Target, the S subunit of a type I restriction enzyme from Helicobacter pylori: MHKIERLLQTLAPKGVEFRKLGEVCEIIRGKRVTKKEILDKGKYPVVSGGIGFMGYLNEYNREENTITIAQYGTAGFVNWQNQKFWANDVCFSVIPKETLINRYLYYVLTNMQNYLYSISNRSAIPYSISSNNIMQITIPIPPLEIQQEIVKILDAFTELNTELKARKKQYEYYQNMLLDFNDINQNHKDAKEKLAQKPYPKRLKTLLQTLAPKGVEFKTLEEVFEIKNGYTPSKNNPEFWKNGTIPWFRMEDIRENGRILKDSIQHITPKALKGKKLFPKNSIIISTTATIGEHALLIVDSLANQRFTFLSKKRIVILL

Starting design, a 63-residue minibinder: SREERKKQLEREKQYETDILKALHKKMKRLAKEGDEEKLEETEIDYDFHMSEFAYISRELDKF

Folding the sequences together gives this model.
Amino acid sequence: MHKIERLLQTLAPKGVEFRKLGEVCEIIRGKRVTKKEILDKGKYPVVSGGIGFMGYLNEYNREENTITIAQYGTAGFVNWQNQKFWANDVCFSVIPKETLINRYLYYVLTNMQNYLYSISNRSAIPYSISSNNIMQITIPIPPLEIQQEIVKILDAFTELNTELKARKKQYEYYQNMLLDFNDINQNHKDAKEKLAQKPYPKRLKTLLQTLAPKGVEFKTLEEVFEIKNGYTPSKNNPEFWKNGTIPWFRMEDIRENGRILKDSIQHITPKALKGKKLFPKNSIIISTTATIGEHALLIVDSLANQRFTFLSKKRIVILL
Amino acid sequence: SREERKKQLEREKQYETDILKALHKKMKRLAKEGDEEKLEETEIDYDFHMSEFAYISRELDKF
């Protein structure tokens, strides 16, 4: 948060303005597509009131990178369309004016997802939300440079989360295959032989029991990311530092090189790891103090000092 | 007549409402059972009937 705090002090010294969504965006209804018009296969998806696509067309009425809000069905559901699409007549498109970056607005609205559900009419099927209620929502409008910084941060987390979802499906498949103990428990001798014959089951099973003794649930940040503190190798031991090639990050690297870090001022040797693994590229480091704005995406295998917590996509995060 | 048109739209709205309620229950059941293929098919059906409901509702607002 130091960079964002400095930008706020410079660009918004009197605080951040809050405006009604209808004042800073256009909220546009889509155009109805009938069942006869829609295709099973086509160039562009049709977005309606559900979470998935209603079907396809070979024409579009909305550009990529557009925010949608469902009017009916999953009323109030905020989504992001990363391709050209056809908005159906129960799909609102939210198009910001020049004071807002659309990706920033998407993050604001998804942060308010539960509030959007709370202002929807859920007393009758189908659920609905009025465009008037959407237009009255107040949102923070920081200066564009601050919006850009927030987007960079949250896009890094979104990229990690997307990859983890793919790994979660793969993990669920292997978890079901490897933890089926019914045959093993019914025949103790055969269970030992079957387990020993599998290329990885015994070692993987032991690792699962060590890391997740009660099973695996992916419901918190700790459950989807490997979370570890950095540390500082002894500076009195030149074997840890002399001719080091492994980046070792500290706050000065963020101050000088920004929030996407490829290299560092200081480097350590493999001996400095003391058998520990490097934090893999695409890890996010976050200050362990209350200053949330001090974070960076590391695009190289590295380490950092004890003032940082690493958020890394788990190689076996699916297990936790 | 205008009155006949309004009554027809009201019947069609009730028809779509009944279908949407049934599909809503079906989607909840399919989600609990983990039948993702049938859930997706049912969600698509729901979307069509929901769009039809919305159209009928807008036509009724003209009366």

The site consists mostly of loops. It includes a charged patch (Arg29, Arg32, Asp89), a glycine-rich stretch from Ser48 to Met54, and largely nonpolar surfaces at Tyr72, Ile125 and Pro126. Binder helix 1 initially rests on target Ile125 and Pro126 through Leu20, Lys21 and His24, while helix 2 covers the rest of the site. All structures and binding outcomes described here are computed rather than measured. Each round edits the best design so far, called the parent sequence.

Round 1 introduces Met50→Ala/Phe53→Tyr in helix 2, and predicted affinity rises. Binder Met50 lies against target Gly49, Tyr72 and Gly73, whereas alanine reaches only Tyr72. Either ring at position 53 meets target Tyr72 and Pro126. Binder Tyr46 now touches target Gly73, and binder Asp47 moves its hydrogen bond from the target Gly50 backbone to Ser48. The smaller residue may let the helix settle differently, but neither edit is tested alone. Both are carried forward.

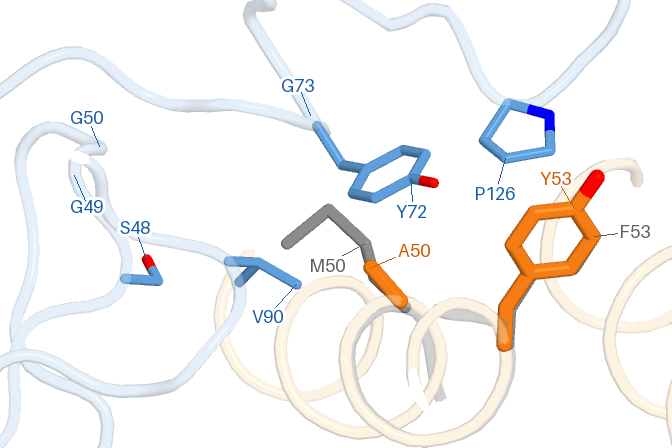
Met50→Ala/Phe53→Tyr near target Tyr72, Gly73 and Pro126, with old side chains gray, new ones orange and target residues blue. Each close-up shows one of several predicted models, with close polar atoms joined by dashes; the text follows the consensus of the predictions, so the two can differ.

In round 2, Tyr46→Leu/Ala50→Phe leaves predicted binding about the same. Binder Leu46 loses the tyrosine's contact with target Gly73, while Phe50 spans target Tyr72, Gly73 and Pro126. The pose shifts: binder His24 leaves target Ile125 and Tyr127, and Asp47 returns to the target Gly50 backbone. Gains and losses may cancel, and the parent sequence stands.

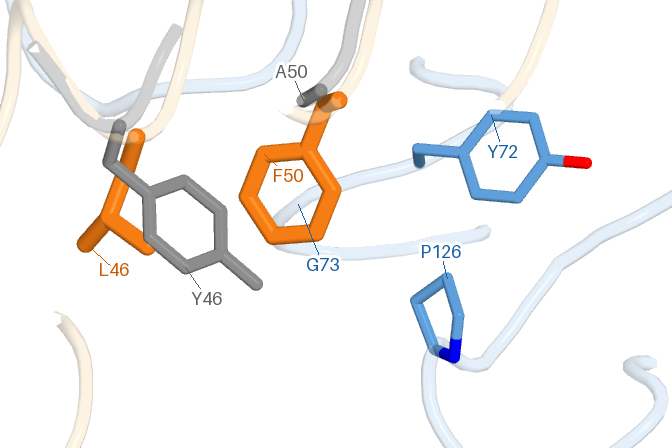
Tyr46→Leu/Ala50→Phe beside target Tyr72, Gly73 and Pro126, with the old binder overlaid on the new pose.

Round 3 tests Asp47→Tyr/Ser51→Tyr, giving a far poorer predicted binder. Binder Tyr47 exchanges the hydrogen bond to target Ser48 for one to Thr74 and lies over the nearby glycines. Binder Tyr51 still bonds to target Asp89, adds a bond to the Val33 backbone, and reaches Arg32, Met54, Asn88 and Val90. These added contacts do not explain the result, although two large rings may be hard to accommodate where short polar groups fit. The pair is discarded.

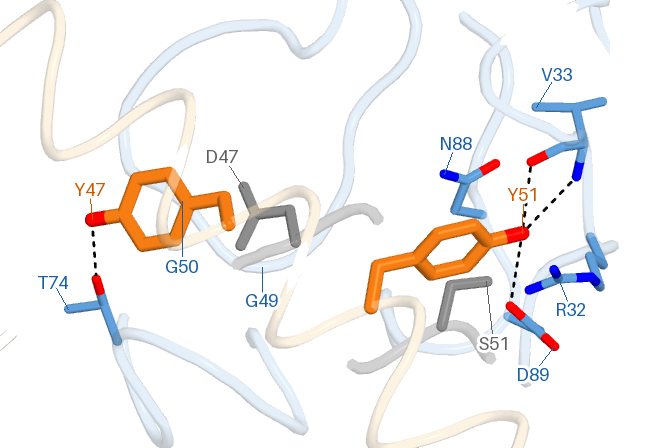
Asp47→Tyr/Ser51→Tyr among target Arg32, Val33, Gly49, Thr74 and Asp89.

With Ile44→Thr/Ala54→Asp in round 4, predicted binding is weaker. Binder Thr44 rests on target Met54, which isoleucine only grazes. Binder Asp54 keeps alanine's contact with target Tyr72, adding a hydrogen bond to it and a salt bridge to Arg29, but it also approaches target Asp89. Repulsion between the carboxylates may outweigh the gains, and binder Asp47 also trades target Ser48 for the Gly49 backbone. Neither edit is kept.

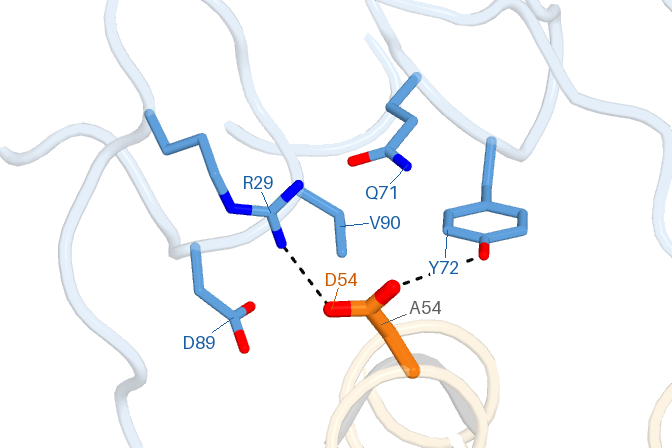
Ala54→Asp near target Arg29, Tyr72 and Asp89.

Round 5 makes the single edit Ile44→Val, which is predicted to be tolerated, without clear gain. Both side chains only brush target Phe53 and Met54, so the extra carbon of isoleucine appears to matter little. The parent sequence retains Ile44.

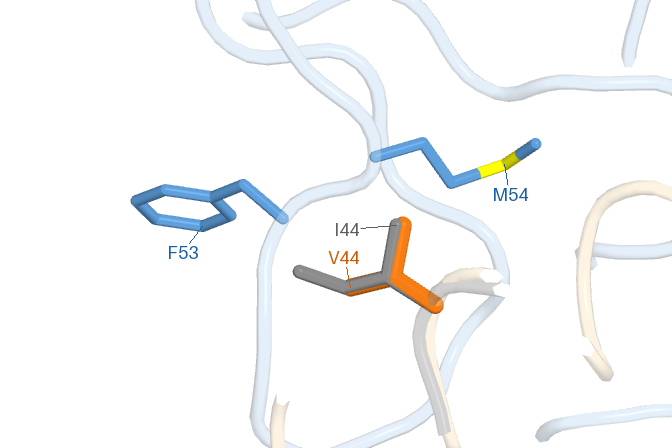
Ile44→Val beside target Phe53 and Met54.

In round 6 the edit is Ile44→Glu, and predicted affinity falls. Glutamate keeps only a marginal contact with target Phe53, and binder Phe48, a helical turn away, loses target Ile38. A charge probably suits this nonpolar edge less well than isoleucine or valine does. The edit is dropped.

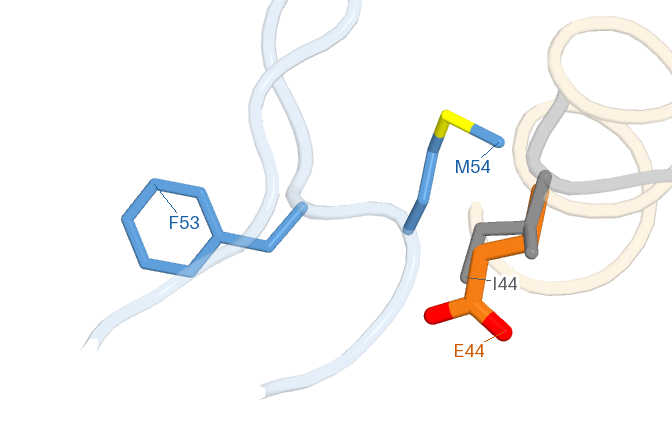
Ile44→Glu beside target Phe53 and Met54.

Round 7 combines Ile44→Ala/Arg58→Ile, which is predicted to be severely damaging. In the parent sequence, binder Arg58 forms a salt bridge with target Asp89 despite lying near Arg29. The variant cannot be placed reliably on the target, so its contacts are unknown. Loss of the salt bridge is a plausible cause, although shortening residue 44 may contribute. The parent sequence is unchanged.

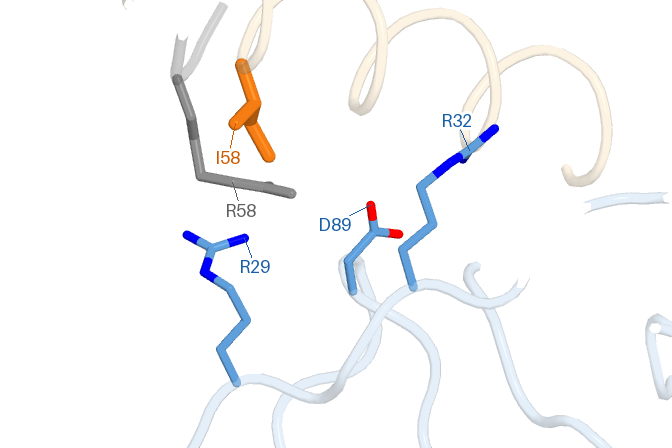
Arg58→Ile with target Arg29, Arg32 and Asp89.

Round 8 places Leu20→Phe/Lys21→Arg in helix 1, and the design is predicted to bind more weakly. Binder Phe20 touches target Ile125 as well as leucine's partner Pro126, but Arg21 loses lysine's contact with Ile125 and finds no lasting replacement. The ring may compete for the surface used by lysine's aliphatic stem. Both edits are set aside.

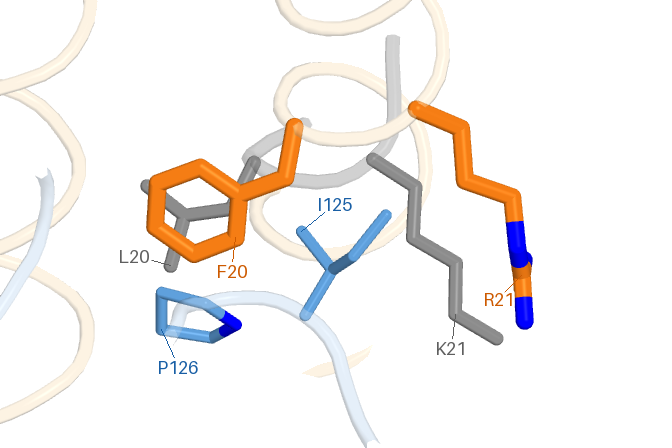
Leu20→Phe/Lys21→Arg near target Ile125 and Pro126.

For Leu20→Gly/Phe48→Gln in round 9, predicted affinity falls. Binder Gly20 gives up target Pro126 and scarcely reaches Ile125. Binder Gln48 hydrogen-bonds to the target Met54 backbone but loses the ring's contacts with Lys35 and Ile38, and binder Asp47 leaves target Ser48. Both edits remove nonpolar surface, and glycine tends to destabilize helices, so either could be responsible. Neither is retained.

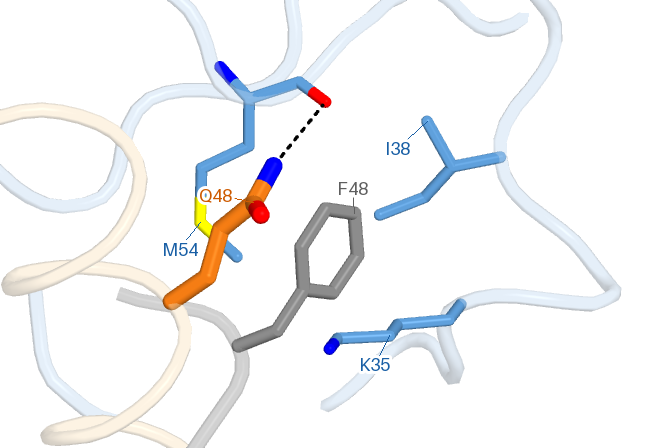
Phe48→Gln near target Lys35, Ile38 and Met54.

Round 10 tests Glu40→Leu in helix 2, and predicted binding is stronger. Glutamate has no persistent target contact, and leucine only skims target Gly52, so the contacts explain little. Removing a charge near the glycine-rich loop, or stabilizing the helix, might help. Leu40 joins the parent sequence.

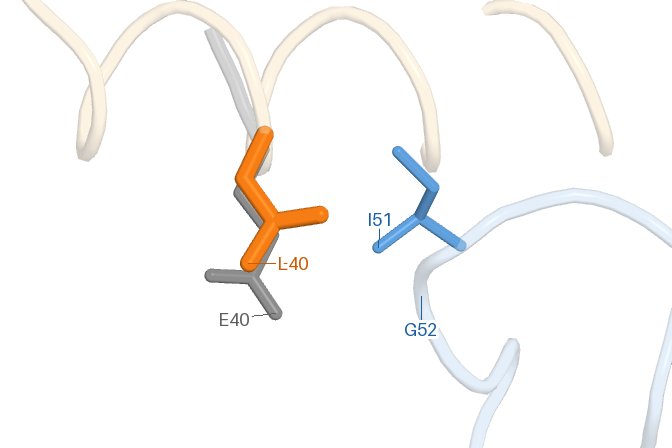
Glu40→Leu near target Ile51 and Gly52.

In round 11, Leu20→Arg/Glu52→Ser makes predicted affinity fall sharply. Binder Arg20 still meets target Pro126, but brings a charge to a nonpolar contact. Binder Ser52 reduces the salt bridge with target Arg32 to a hydrogen bond. Binder Tyr53 also loses target Pro126, and Asp47 its bond to target Ser48. The cost cannot be assigned to one edit, and both are rejected.

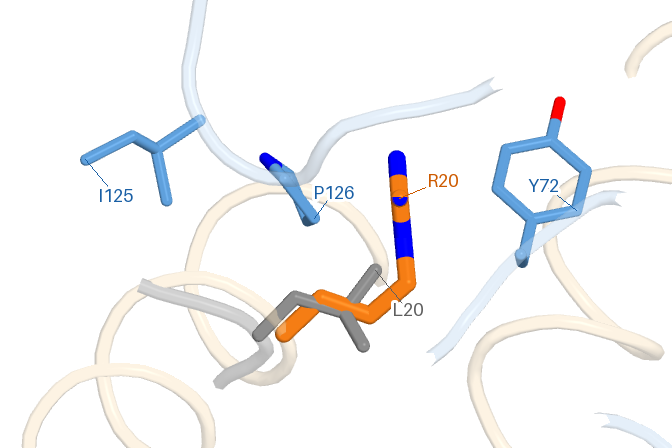
Leu20→Arg near target Tyr72, Ile125 and Pro126.

Round 12 pairs Ile44→Val/Ser51→Val, with essentially no change in predicted affinity. Binder Val44 touches target Gly52. Binder Val51 replaces serine's hydrogen bond to target Asp89 with packing against Arg32, Met54, Asn88 and Val90, suggesting that a compact nonpolar group can compensate for that bond. The parent sequence stays as it is.

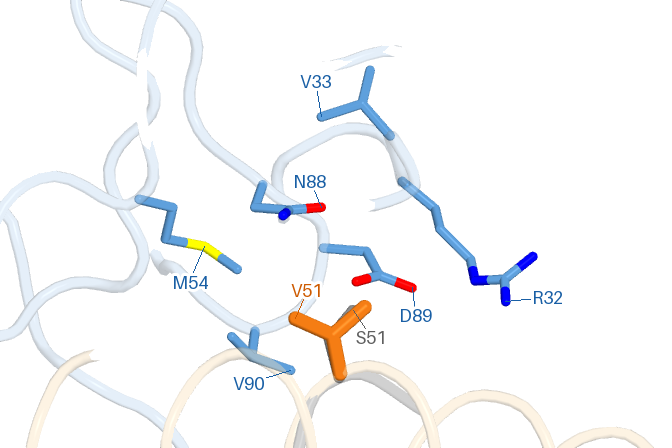
Ser51→Val among target Arg32, Met54, Asn88, Asp89 and Val90.

Ala50→Ile, in round 13, yields a poorer predicted binder. Isoleucine extends beyond target Tyr72 to Gly73, Val90 and Pro126. However, binder Tyr46 loses target Gly73, and Asp47 shifts from target Ser48 to the Gly50 backbone. Size alone is an unlikely explanation, since phenylalanine is tolerated here alongside Leu46. The branched shape or competition with binder Tyr46 may matter instead. Ala50 remains.

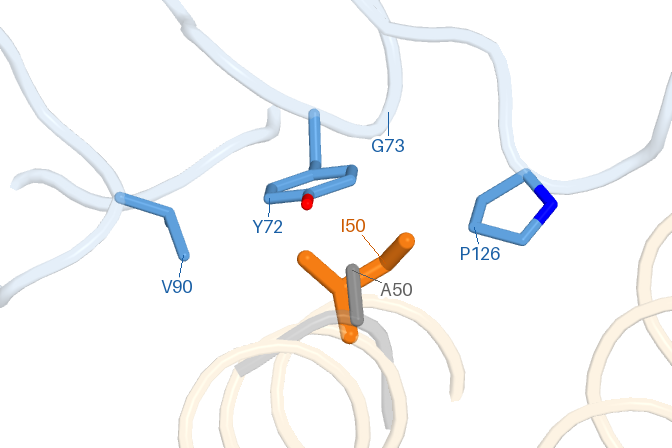
Ala50→Ile among target Tyr72, Gly73, Val90 and Pro126.

Round 14 introduces Leu20→Met/Tyr46→Arg, and the design is predicted to bind more tightly. Binder Met20 preserves the nonpolar contact with target Pro126. Binder Arg46 keeps tyrosine's contact with target Gly73 and adds a hydrogen bond to Thr74, while binder Asp47 and Ala50 lose target Met54 and Tyr72, respectively. A long side chain with a polar tip may suit this loop, although methionine could share the credit. Both edits enter the parent sequence.

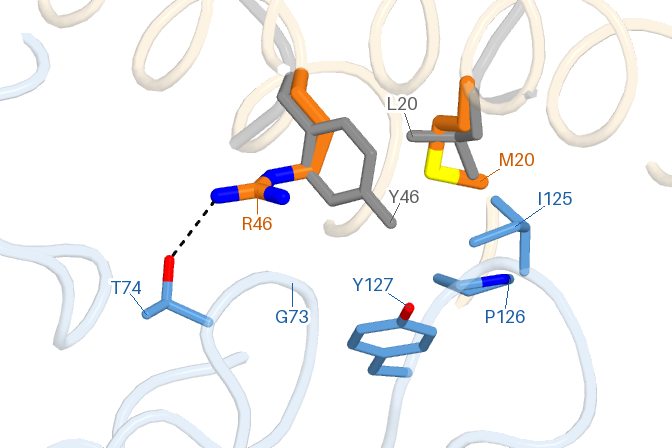
Leu20→Met/Tyr46→Arg with target Gly73, Thr74, Ile125 and Pro126.

In round 15, Arg46→Gln/Glu52→Gln is predicted to be damaging. Binder Gln46 loses the bond to target Thr74 and hardly reaches Gly73. Binder Gln52 offers target Arg32 a neutral hydrogen bond in place of a salt bridge. Shorter reach, lost charge or both may be responsible, and the pair is not adopted.

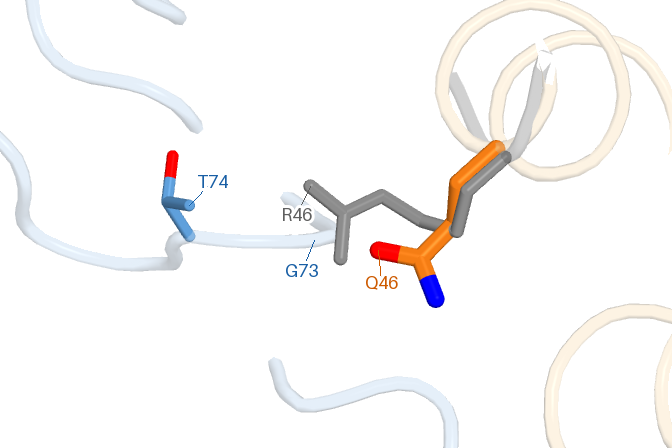
Arg46→Gln beside target Gly73 and Thr74.

Round 16 applies Ile44→Val to the current parent sequence, and predicted binding is about level. Either residue now packs against target Gly52 and Phe53. Binder Leu40 gains contact with target Gly52, and binder Glu43 bonds to the target Ile51 backbone, without evident benefit. Ile44 is kept.

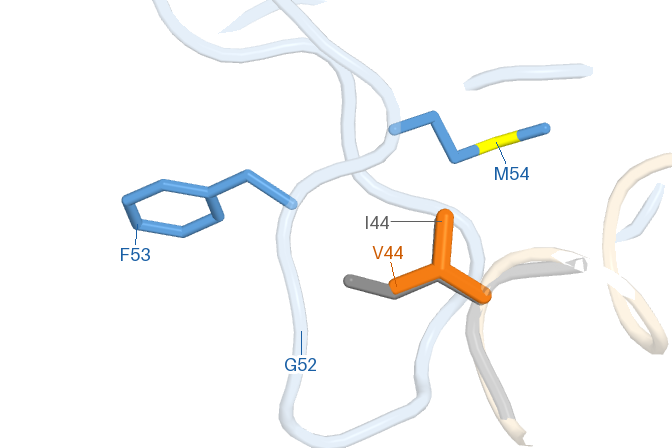
Ile44→Val near target Gly52, Phe53 and Met54, with the old binder overlaid on the new pose.

The best design overall is that of round 14, carrying Leu20→Met/Glu40→Leu/Tyr46→Arg/Met50→Ala/Phe53→Tyr. It is a far better predicted binder than the starting design, and its interface is modelled with confidence.

Final sequence: SREERKKQLEREKQYETDIMKALHKKMKRLAKEGDEEKLLETEIDRDFHASEYAYISRELDKF

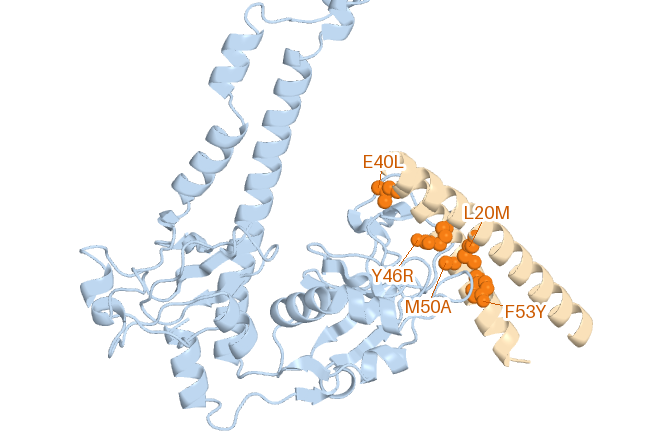
The final complex, with the target pale blue, the binder pale orange and side chains that differ from the start as orange spheres.

The predictions favor a helix 2 that matches the target's polar groups: binder Arg46 to target Thr74, Asp47 to Ser48, Glu52 to Arg32, and Arg58 to Asp89. Between these, they favor small binder residues, with alanine at 50 and 54 and serine or valine at 51. Aromatic rings supply packing, with binder Phe48 on target Lys35, Ile38 and Met54, Tyr53 on target Tyr72 and Pro126, and the unedited Tyr55 on target Arg32. The edge near target Gly52 suits leucine at binder position 40 and isoleucine or valine at 44. On helix 1, methionine or leucine at 20, together with Lys21 and His24, covers target Ile125 to Tyr127.

Single edits argue against glutamate at binder positions 40 and 44 and isoleucine at 50. Paired edits argue, less specifically, against tyrosines at 47 and 51, an acid at 54, glycine, arginine or phenylalanine at 20, and loss of the ring at 48 or the charges at 52 and 58. On this site, additional contacts do not by themselves raise predicted affinity, particularly when existing ones are displaced.